Biochemist: The target is the bacterial small ribosomal subunit protein bS6: MRKYEGMIIIDPKLEEEKIKEKIEDVKKIIEKKGKIEKIDEWGKRQLAYPIKKREEGYYLVIEFEADGSVIQDLRKHMDIGTDYLRYMFIRR

The starting design is an antibody Fv: VH: QVQLVQSGAEVKKPGSSVKVSCKASGGSFGGSFISWVRQAPGQGLEWMGGIFPIFTMPNYAQKFQGRVTITADESTSTAYMELSSLRSEDTAVYYCARISIRASGGKPRLIWGQGTMVTVSS VL: DIQMTQSPSTLSASVGDRVTITCRASQSISSYLAWYQQKPGKAPKLLIYKASKLASGVPSRFSGSGSGTEFTLTISSLQPDDFATYYCQQEWSFVYTFGGGTKVEIK

Backbone model:
């Protein structure tokens, strides 16, 4: 079990309920094999530069404890479709 | 609690550069945002730039684009701001600040460094 | 960059007065605005975030309002401790521009 921090940018054009669903999807994937320590919703913000032709993004920062297999599961989930604009994870 | 400790005061000549460090003690930068803000004597606050260390990509105020370089080293929990081509009007106190948000829709936690006086003498 | 225009630049008031400081953004920033208090020789102190929410330990005489492009900071009854310079800052973009400041002086 390792400690991780993640930054996830969700498509701001999604309805509020759909954004909540995308956040819950991330939480469920982590909670299968790990523990969420903190979730910081920075919310909708202007991007420094466009990502997938969006000028805004919904920013989420998450701290969690998991094994490395969870990172691969998260990437698989977030790479499907266009609802997640960008993500990055670091191990602490 | 995390503290931000900045490098000491500097006296510089016009045309040179300065690099100010900002070290987090008692923690890491992680998913927080690190800002650099300066204040010339008797003047207002001026935001220069900042970085999310996770993305290793800085944002700069347009005024400083081309003269400022902001970096972060997660292994040492230290952020750096380098300002080049110094002029007398760059004389100021330079602050780093760490911004993080706790909980969904929660209040920000904002921590300032102690400030670094940079004097550019003609 | 989002330009923040703050007024007045200087304000003289007596203890007990109601004080209002305004801040205008060059584009909509939703409610992503902070207010700071700064005393000479000190780092700024956060008063208000998200336009209207009080930071921890800030007296209730401070309040903020506004959304979009126009925002106000109000001190309902000025106290001696409130002599300071006040800054707005937009938090909509990660180019965190400040207003020019308002120096509050007591008569």
């Amino acid at each position: 079990m390792r400690k991780y921090e993640g930054m996830i940018i969700i498509d701001p054009k999604l309805e509020e309920e759909k954004i909540k669903e995308k956040i819950e999807d991330v939480k469920k994937i982590i909670e299968k094999k790990g523990k969420i320590e903190k979730i910081d919703e920075w919310g909708k913000r202007q991007l420094a530069y466009p990502i997938k032709k969006r000028e805004e993004g919904y920013y989420l920062v998450i701290e969690f404890e998991a094994d490395g297999s969870v990172i691969q599961d998260l990437r698989k989930h977030m790479d499907i479709g266009t609802d997640y604009l960008r993500y990055m994870f670091i191990r602490r | 609690q995390v503290q931000l400790v900045q490098s000491g005061a500097e006296v510089k000549k016009p045309g040179s550069s300065v690099k100010v460090s900002c070290k987090a003690s008692g923690g890491s930068f992680g998913g927080s945002f690190i800002s650099w803000v300066r204040q010339a004597p008797g003047q207002g606050l001026e935001w220069m730039g900042g970085i999310f260390p996770i993305f290793t990509m800085p944002n700069y105020a347009q005024k400083f684009q081309g003269r400022v370089t902001i970096t972060a080293d997660e292994s040492t929990s230290t952020a750096y701001m380098e300002l080049s081509s110094l002029r007398s009007e760059d004389t100021a106190v330079y602050y780093c600040a760490r911004i993080s948000i706790r909980a969904s829709g929660g209040k920000p936690r904002l921590i300032w460094g102690q400030g670094t006086m940079v004097t550019v003498s003609s | 960059d989002i330009q923040m225009t703050q007024s007045p630049s200087t304000l003289s008031a007596s203890v007990g007065d109601r004080v209002t400081i305004t801040c205008r953004a060059s584009q909509s920033i939703s409610s992503y605005l902070a207010w700071y208090q700064q005393k000479p020789g000190k780092a700024p102190k956060l008063l208000i975030y998200k336009a209207s929410k009080l930071a921890s330990g800030v007296p209730s005489r401070f309040s903020g309002s506004g959304s979009g492009t126009e925002f106000t900071l109000t001190i309902s009854s000025l106290q001696p401790d409130d002599f300071a310079t006040y800054y707005c800052q937009q938090e909509w973009s990660f180019v965190y521009t400040f207003g020019g400041g308002t120096k509050v002086e007591i008569k």

How does it sit?

Structural biologist: Every structure and outcome here is computed, not measured. Numbering is sequential along each chain; antibody residues carry HC (heavy) or LC (light), and the rest are the target's. CDR-H2 covers a hydrophobic strand surface around Met7 and Met88. CDR-H3 lies by Asp40 and Trp42, and the light chain meets Lys44, Arg45 and Gln46.

Biochemist: What does leucine in place of HC Phe52 do?

Structural biologist: That CDR-H2 ring rests against Met7 and Trp42. Predicted affinity falls sharply, and no reliable pose emerges. Leucine is hydrophobic too, but probably fills the space less well than a flat ring.

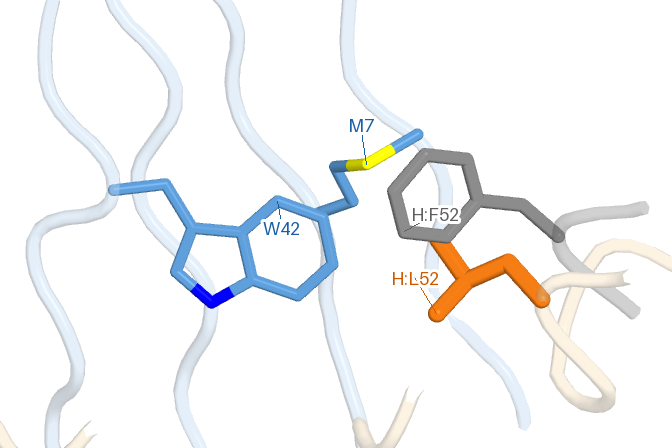
Leucine in place of HC Phe52 near Met7 and Trp42, with old side chains gray, new ones orange and target residues blue. Throughout, dashed lines are the polar contacts of just the one model drawn; the discussion ignores those that don't recur across predictions.

Biochemist: Suppose that leucine comes with tryptophan in place of HC Phe55 and threonine in place of HC Ser104?

Structural biologist: HC Phe55 covers Met7, Ile9, Arg86 and Met88, while HC Ser104 grazes Ile39 and Glu41. The set is computed to be unfavorable, though less so than leucine alone. The pose is too uncertain to explain the difference.

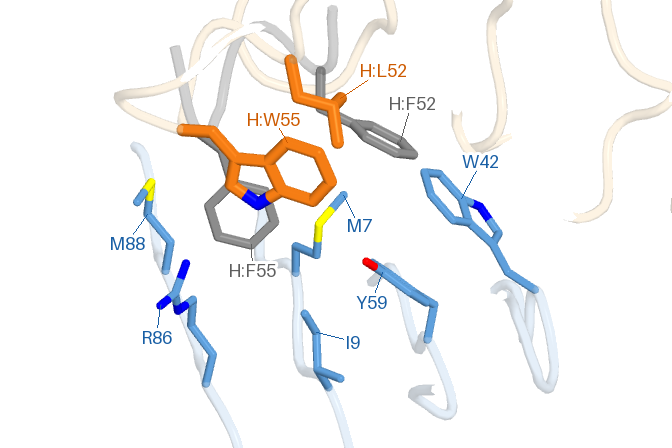
HC Trp55 and HC Leu52 with Met7, Ile9, Trp42 and Met88.

Biochemist: And glutamate in place of HC Met57?

Structural biologist: The methionine, also in CDR-H2, leans on Tyr49. Predicted affinity rises, making this the working design. The glutamate hydrogen-bonds to Tyr49 and forms a salt bridge with Arg86, and framework HC Glu74 now touches Ile90. A carboxylate apparently suits this polar rim of the hydrophobic patch.

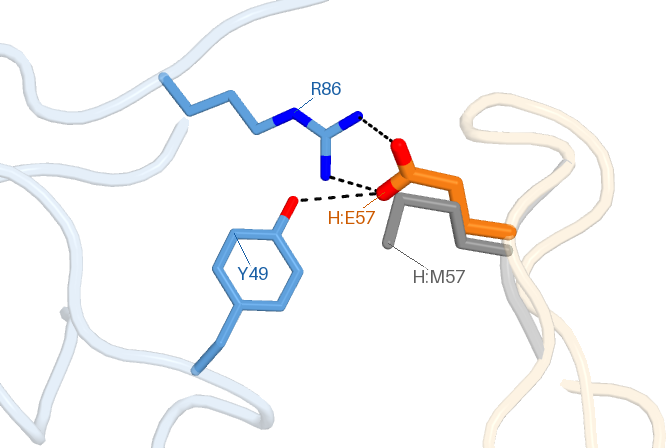
Glutamate in place of HC Met57, beside Tyr49 and Arg86.

Biochemist: On that background, what about valine in place of HC Phe52?

Structural biologist: That again removes the ring from Met7 and Trp42, and is predicted to be severely damaging. The model finds no dependable pose. As with leucine, a smaller aliphatic group may leave the site underfilled.

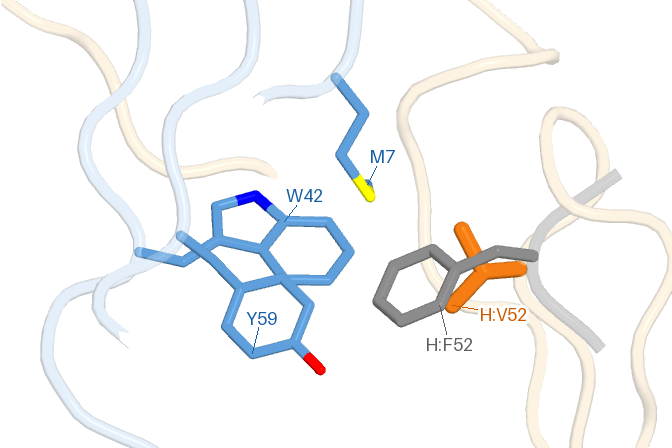
Valine in place of HC Phe52, near Met7, Trp42 and Tyr59.

Biochemist: Take tyrosine in place of HC Ile99, proline in place of LC Val95 and phenylalanine in place of LC Tyr96.

Structural biologist: HC Ile99 in CDR-H3 lies against Trp42, LC Tyr96 brushes it, and LC Val95 has no stable contact. The combination is computed to be highly unfavorable, and its placement is unresolved. Crowding at Trp42 or a proline-distorted CDR-L3 could be responsible.

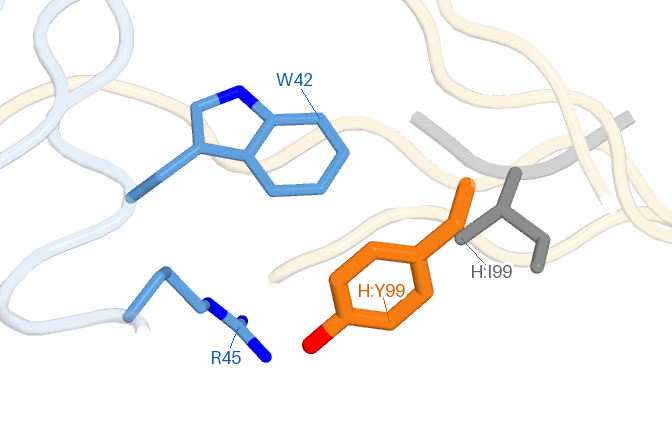
Tyrosine in place of HC Ile99, with Trp42 and Arg45.

Biochemist: How about leucine in place of HC Phe52, arginine in place of LC Glu91 and tryptophan in place of LC Phe94?

Structural biologist: HC Phe52 meets Met7 and Trp42. In CDR-L3, LC Glu91 makes a backbone hydrogen bond to Arg45, and LC Phe94 nestles against Trp42, Arg45 and Tyr59. Predicted affinity falls. The tryptophan keeps that packing and adds hydrogen bonds to Tyr59 and the Gln46 backbone, but the leucine and HC Ile99 lose Trp42. The arginine keeps the backbone bond, though its charge may be unwelcome beside Arg45.

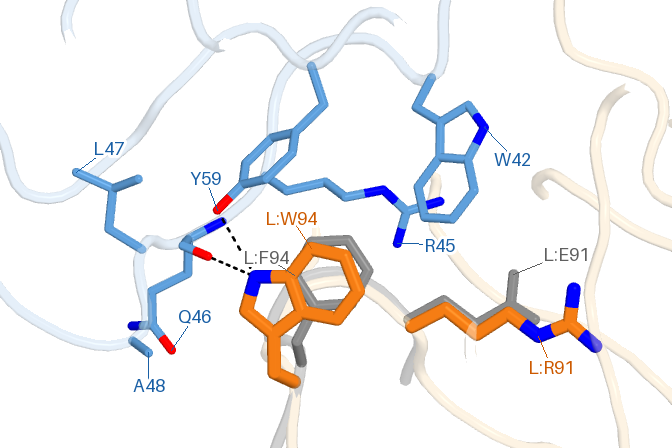
LC Trp94 and LC Arg91 with Trp42, Arg45, Gln46 and Tyr59.

Biochemist: What of lysine in place of HC Ile54, tryptophan in place of HC Arg102 and methionine in place of HC Ala103?

Structural biologist: HC Ile54 sits on Glu5, Gly6, Met7, Met88 and Ile90. HC Arg102 skims Asp40, to which HC Ala103 makes a backbone hydrogen bond. This design is predicted to be very damaging and has no trustworthy pose. Burying lysine's charge on a largely nonpolar surface is one plausible cost.

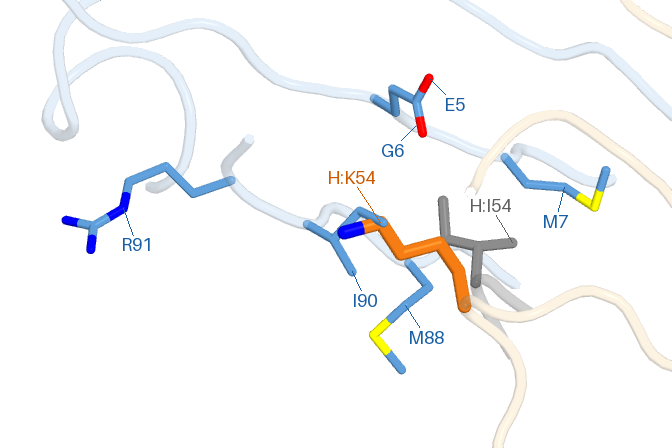
HC Lys54, overlaid on the earlier pose, near Met7, Met88 and Ile90.

Biochemist: Consider histidine in place of HC Phe29, and tyrosine in place of both HC Gly30 and HC Phe52.

Structural biologist: In CDR-H1, HC Phe29 makes no lasting contact, while the HC Gly30 backbone bonds to Glu5. HC Phe52 touches Met7 and Trp42. Predicted affinity falls steeply, leaving the pose undetermined. Either tyrosine might crowd its site, but their effects cannot be separated.

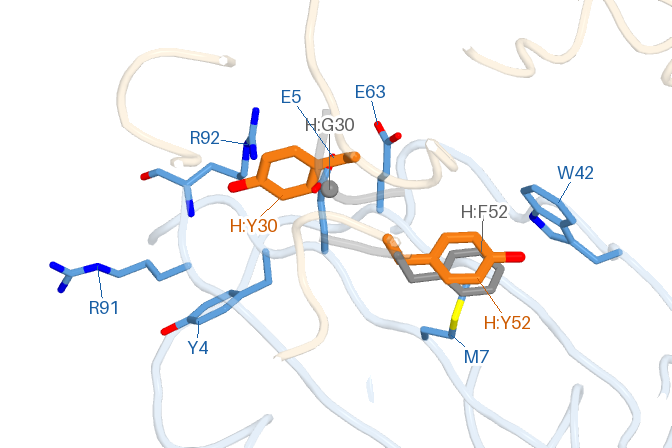
HC Tyr30 and HC Tyr52, overlaid on the earlier pose, with Glu5, Met7 and Trp42.

Biochemist: And tyrosine in place of HC Gly31, leucine in place of LC Gln27 and serine in place of LC Trp92?

Structural biologist: HC Gly31 lightly touches Glu5, Trp42 and Val61, as LC Gln27 does Gln46. LC Trp92 spreads over Lys44, Arg45, Gln46 and Glu56, pairing backbones with Gln46. These substitutions are computed to be strongly unfavorable, with no credible pose. Serine could hardly cover that surface, and tyrosine may not fit where glycine did.

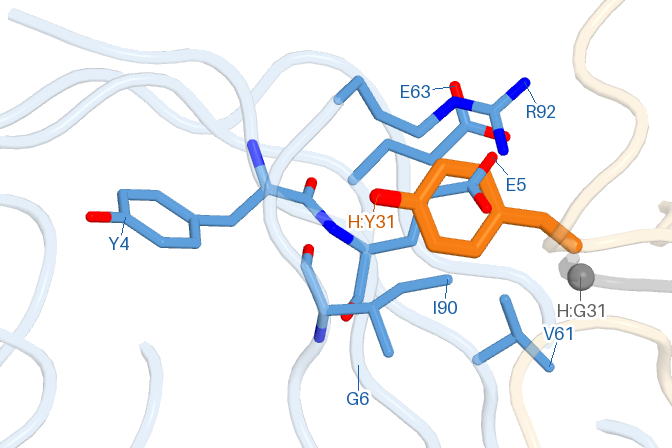
HC Tyr31, overlaid on the earlier pose, near Glu5, Val61 and Glu63.

Biochemist: What happens with lysine in place of HC Ser28, and phenylalanine in place of both LC Ser93 and LC Tyr96?

Structural biologist: HC Ser28 hydrogen-bonds to Glu5 and Glu63, LC Ser93 does so to Gln46, and LC Tyr96 grazes Trp42. Predicted affinity falls a long way, and the binding mode is unclear. Losing the small, hydrogen-bonding serines may contribute.

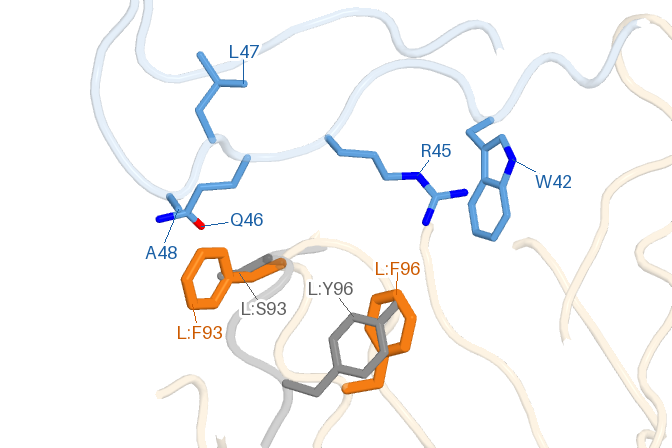
LC Phe93 and LC Phe96 with Trp42, Arg45 and Gln46.

Biochemist: What about glutamine in place of HC Ser32, lysine in place of HC Phe55 and aspartate in place of LC Tyr32?

Structural biologist: HC Ser32 has no persistent contact, and HC Phe55 covers Met7, Ile9, Arg86 and Met88. LC Tyr32, in CDR-L1, lies along Lys44 and Arg45 and bonds to the Lys44 backbone. The set is predicted to be heavily damaging, and no pose is convincing. Trading both rings for charges probably sacrifices packing.

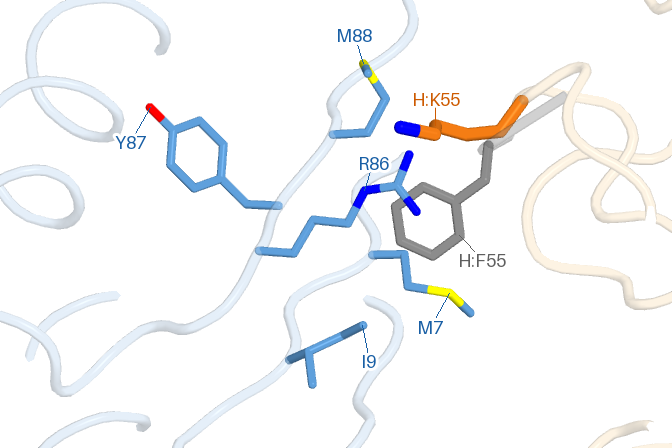
HC Lys55, overlaid on the earlier pose, near Met7, Ile9, Arg86 and Met88.

Biochemist: Suppose we have histidine in place of HC Phe29, and asparagine in place of both HC Ser100 and LC Tyr32?

Structural biologist: HC Phe29 makes no regular contact, HC Ser100 skims Trp42, and LC Tyr32 holds Lys44 and Arg45. The result is computed to be unfavorable. The new heavy-chain residues add no contacts of their own. LC Asn32 hydrogen-bonds to Arg45 but gives up the ring's packing and backbone bond, a possible cause. Elsewhere, HC Ala103 reaches Glu41 while HC Ser28 loses Glu63.

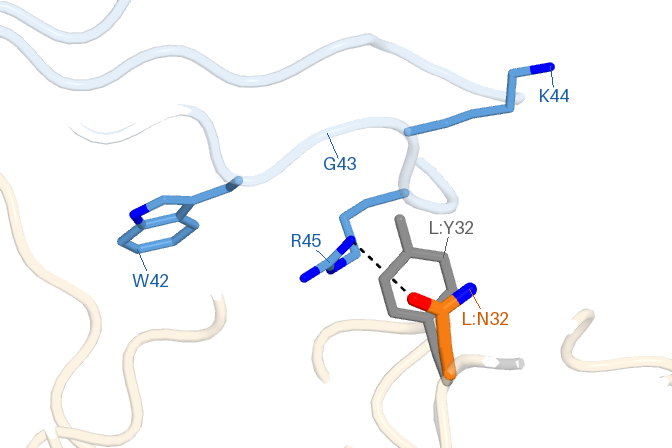
Asparagine in place of LC Tyr32, beside Lys44 and Arg45.

Biochemist: And valine in place of LC Phe94, alone?

Structural biologist: The ring lies against Trp42, Arg45 and Tyr59. Predicted affinity falls drastically. Valine reaches only Ala48, and CDR-H1 loses hydrogen bonds to Glu5 and Glu63. A large side chain here seems to steady the whole interface.

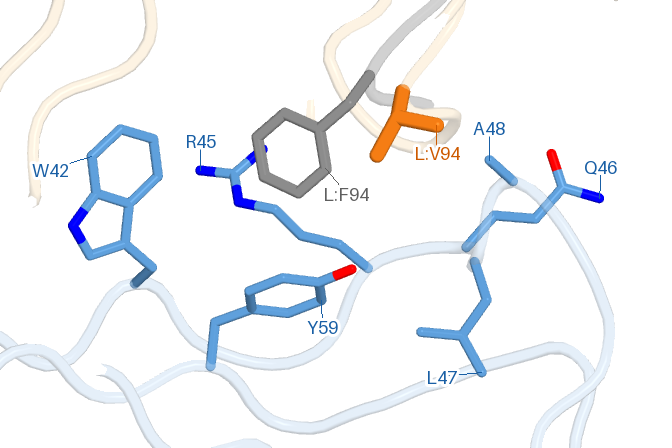
Valine in place of LC Phe94, with Trp42, Arg45, Ala48 and Tyr59.

Biochemist: How do aspartate in place of HC Gly31, isoleucine in place of HC Ser100 and lysine in place of HC Arg102 fare?

Structural biologist: The originals make only glancing contacts: the glycine with Glu5, Trp42 and Val61, the serine with Trp42, the arginine with Asp40. The design is computed to be very unfavorable and lacks a settled pose. Those contacts explain little, though aspartate near Glu5 might be repelled or cramped.

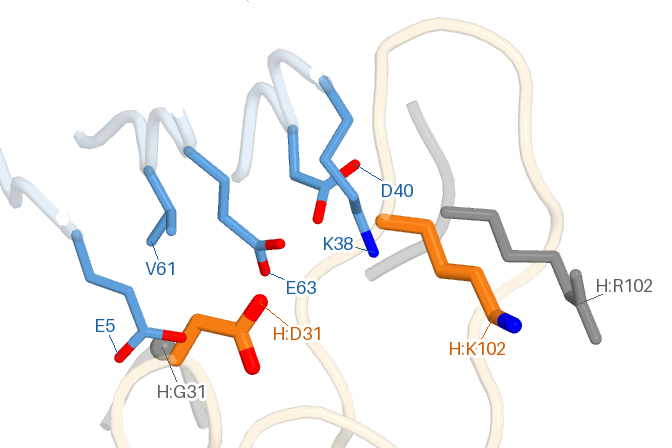
HC Asp31 and HC Lys102, overlaid on the earlier pose, with Glu5, Asp40 and Glu63.

Biochemist: Take glutamate in place of HC Ala103, aspartate in place of LC Glu91 and tyrosine in place of LC Trp92.

Structural biologist: HC Ala103 and LC Glu91 make backbone hydrogen bonds to Asp40 and Arg45 respectively, and LC Trp92 spans Lys44 through Gln46 plus Glu56. The combination is predicted to be advantageous and becomes the working design. HC Glu103 pairs backbones with Glu41 and touches Trp42. LC Asp91 adds a salt bridge with Arg45. LC Tyr92 retains Arg45 and Gln46 and hydrogen-bonds to Glu56. Together these polar gains seem to outweigh lost packing, including that of HC Ile99 and HC Ile101 on Trp42.

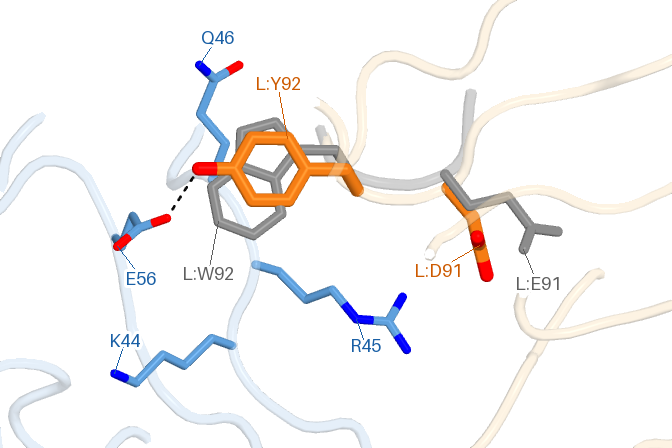
LC Tyr92 and LC Asp91 with Lys44, Arg45, Gln46 and Glu56.

Biochemist: From there, what about lysine in place of HC Phe29, leucine in place of HC Gly31 and tyrosine in place of HC Phe55?

Structural biologist: HC Phe29 now brushes Glu5, and the HC Gly31 backbone bonds to it. HC Phe55 still covers Met7, Ile9, Arg86 and Met88. Predicted affinity falls greatly, with no firm pose. Every replacement of HC Gly31 has accompanied a large predicted loss, suggesting little room there, though none came alone.

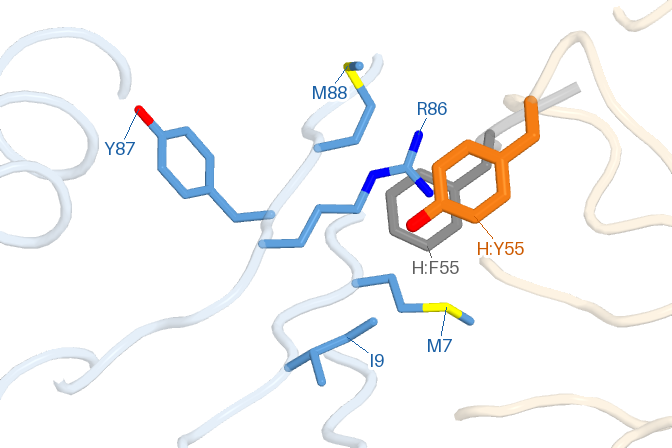
HC Tyr55, overlaid on the earlier pose, near Met7, Ile9, Arg86 and Met88.

Biochemist: And serine in place of HC Gly30, valine in place of HC Pro53 and glutamine in place of HC Pro108?

Structural biologist: The glycine's backbone bonds to Glu5, and neither proline steadily touches the target. This set is computed to be favorable and is carried forward. Serine keeps the bond and also packs against Glu5, while valine and glutamine make no stable contact. HC Ser100 settles onto Trp42 as HC Phe52 leaves it, and HC Arg98 nears the like-charged Lys38. Removing prolines may let the loops adjust, but the contacts don't establish the cause.

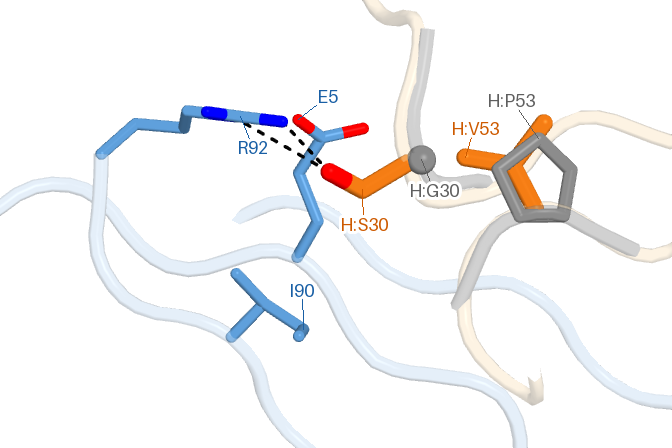
HC Ser30 and HC Val53 with Glu5, Ile90 and Arg92.

Biochemist: Which design is best overall?

Structural biologist: That last one, with a confidently modelled interface and predicted affinity far above the start: VH: QVQLVQSGAEVKKPGSSVKVSCKASGGSFSGSFISWVRQAPGQGLEWMGGIFVIFTEPNYAQKFQGRVTITADESTSTAYMELSSLRSEDTAVYYCARISIRESGGKQRLIWGQGTMVTVSS VL: DIQMTQSPSTLSASVGDRVTITCRASQSISSYLAWYQQKPGKAPKLLIYKASKLASGVPSRFSGSGSGTEFTLTISSLQPDDFATYYCQQDYSFVYTFGGGTKVEIK

It carries HC Ser30, Val53, Glu57, Glu103 and Gln108, plus LC Asp91 and Tyr92.

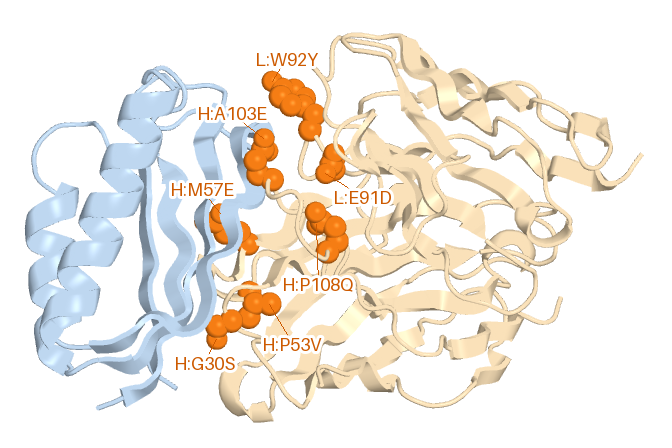
The final complex, target pale blue and binder pale orange, with side chains that differ from the start as orange spheres.

Biochemist: So what does this target want?

Structural biologist: The predictions favor a hydrophobic center with polar edges. HC Phe52, Ile54 and Phe55 cover the surface around Met7 and Met88, and LC Phe94 meets Trp42, Arg45 and Tyr59. Single substitutions support rings at HC 52 and LC 94, and a carboxylate at HC 57 for Tyr49 and Arg86.

Grouped substitutions, less conclusively, favor aspartate at LC 91 for Arg45, aromatics at LC 32 and 92, and small residues at HC 28, 30 and 31 facing Glu5. In the final model, HC Arg102 forms a salt bridge with Asp40, and HC Glu103 pairs backbones with Glu41.

The predictions argue against shrinking the central rings and, more tentatively, against putting lysine on the hydrophobic patch or enlarging HC Gly31.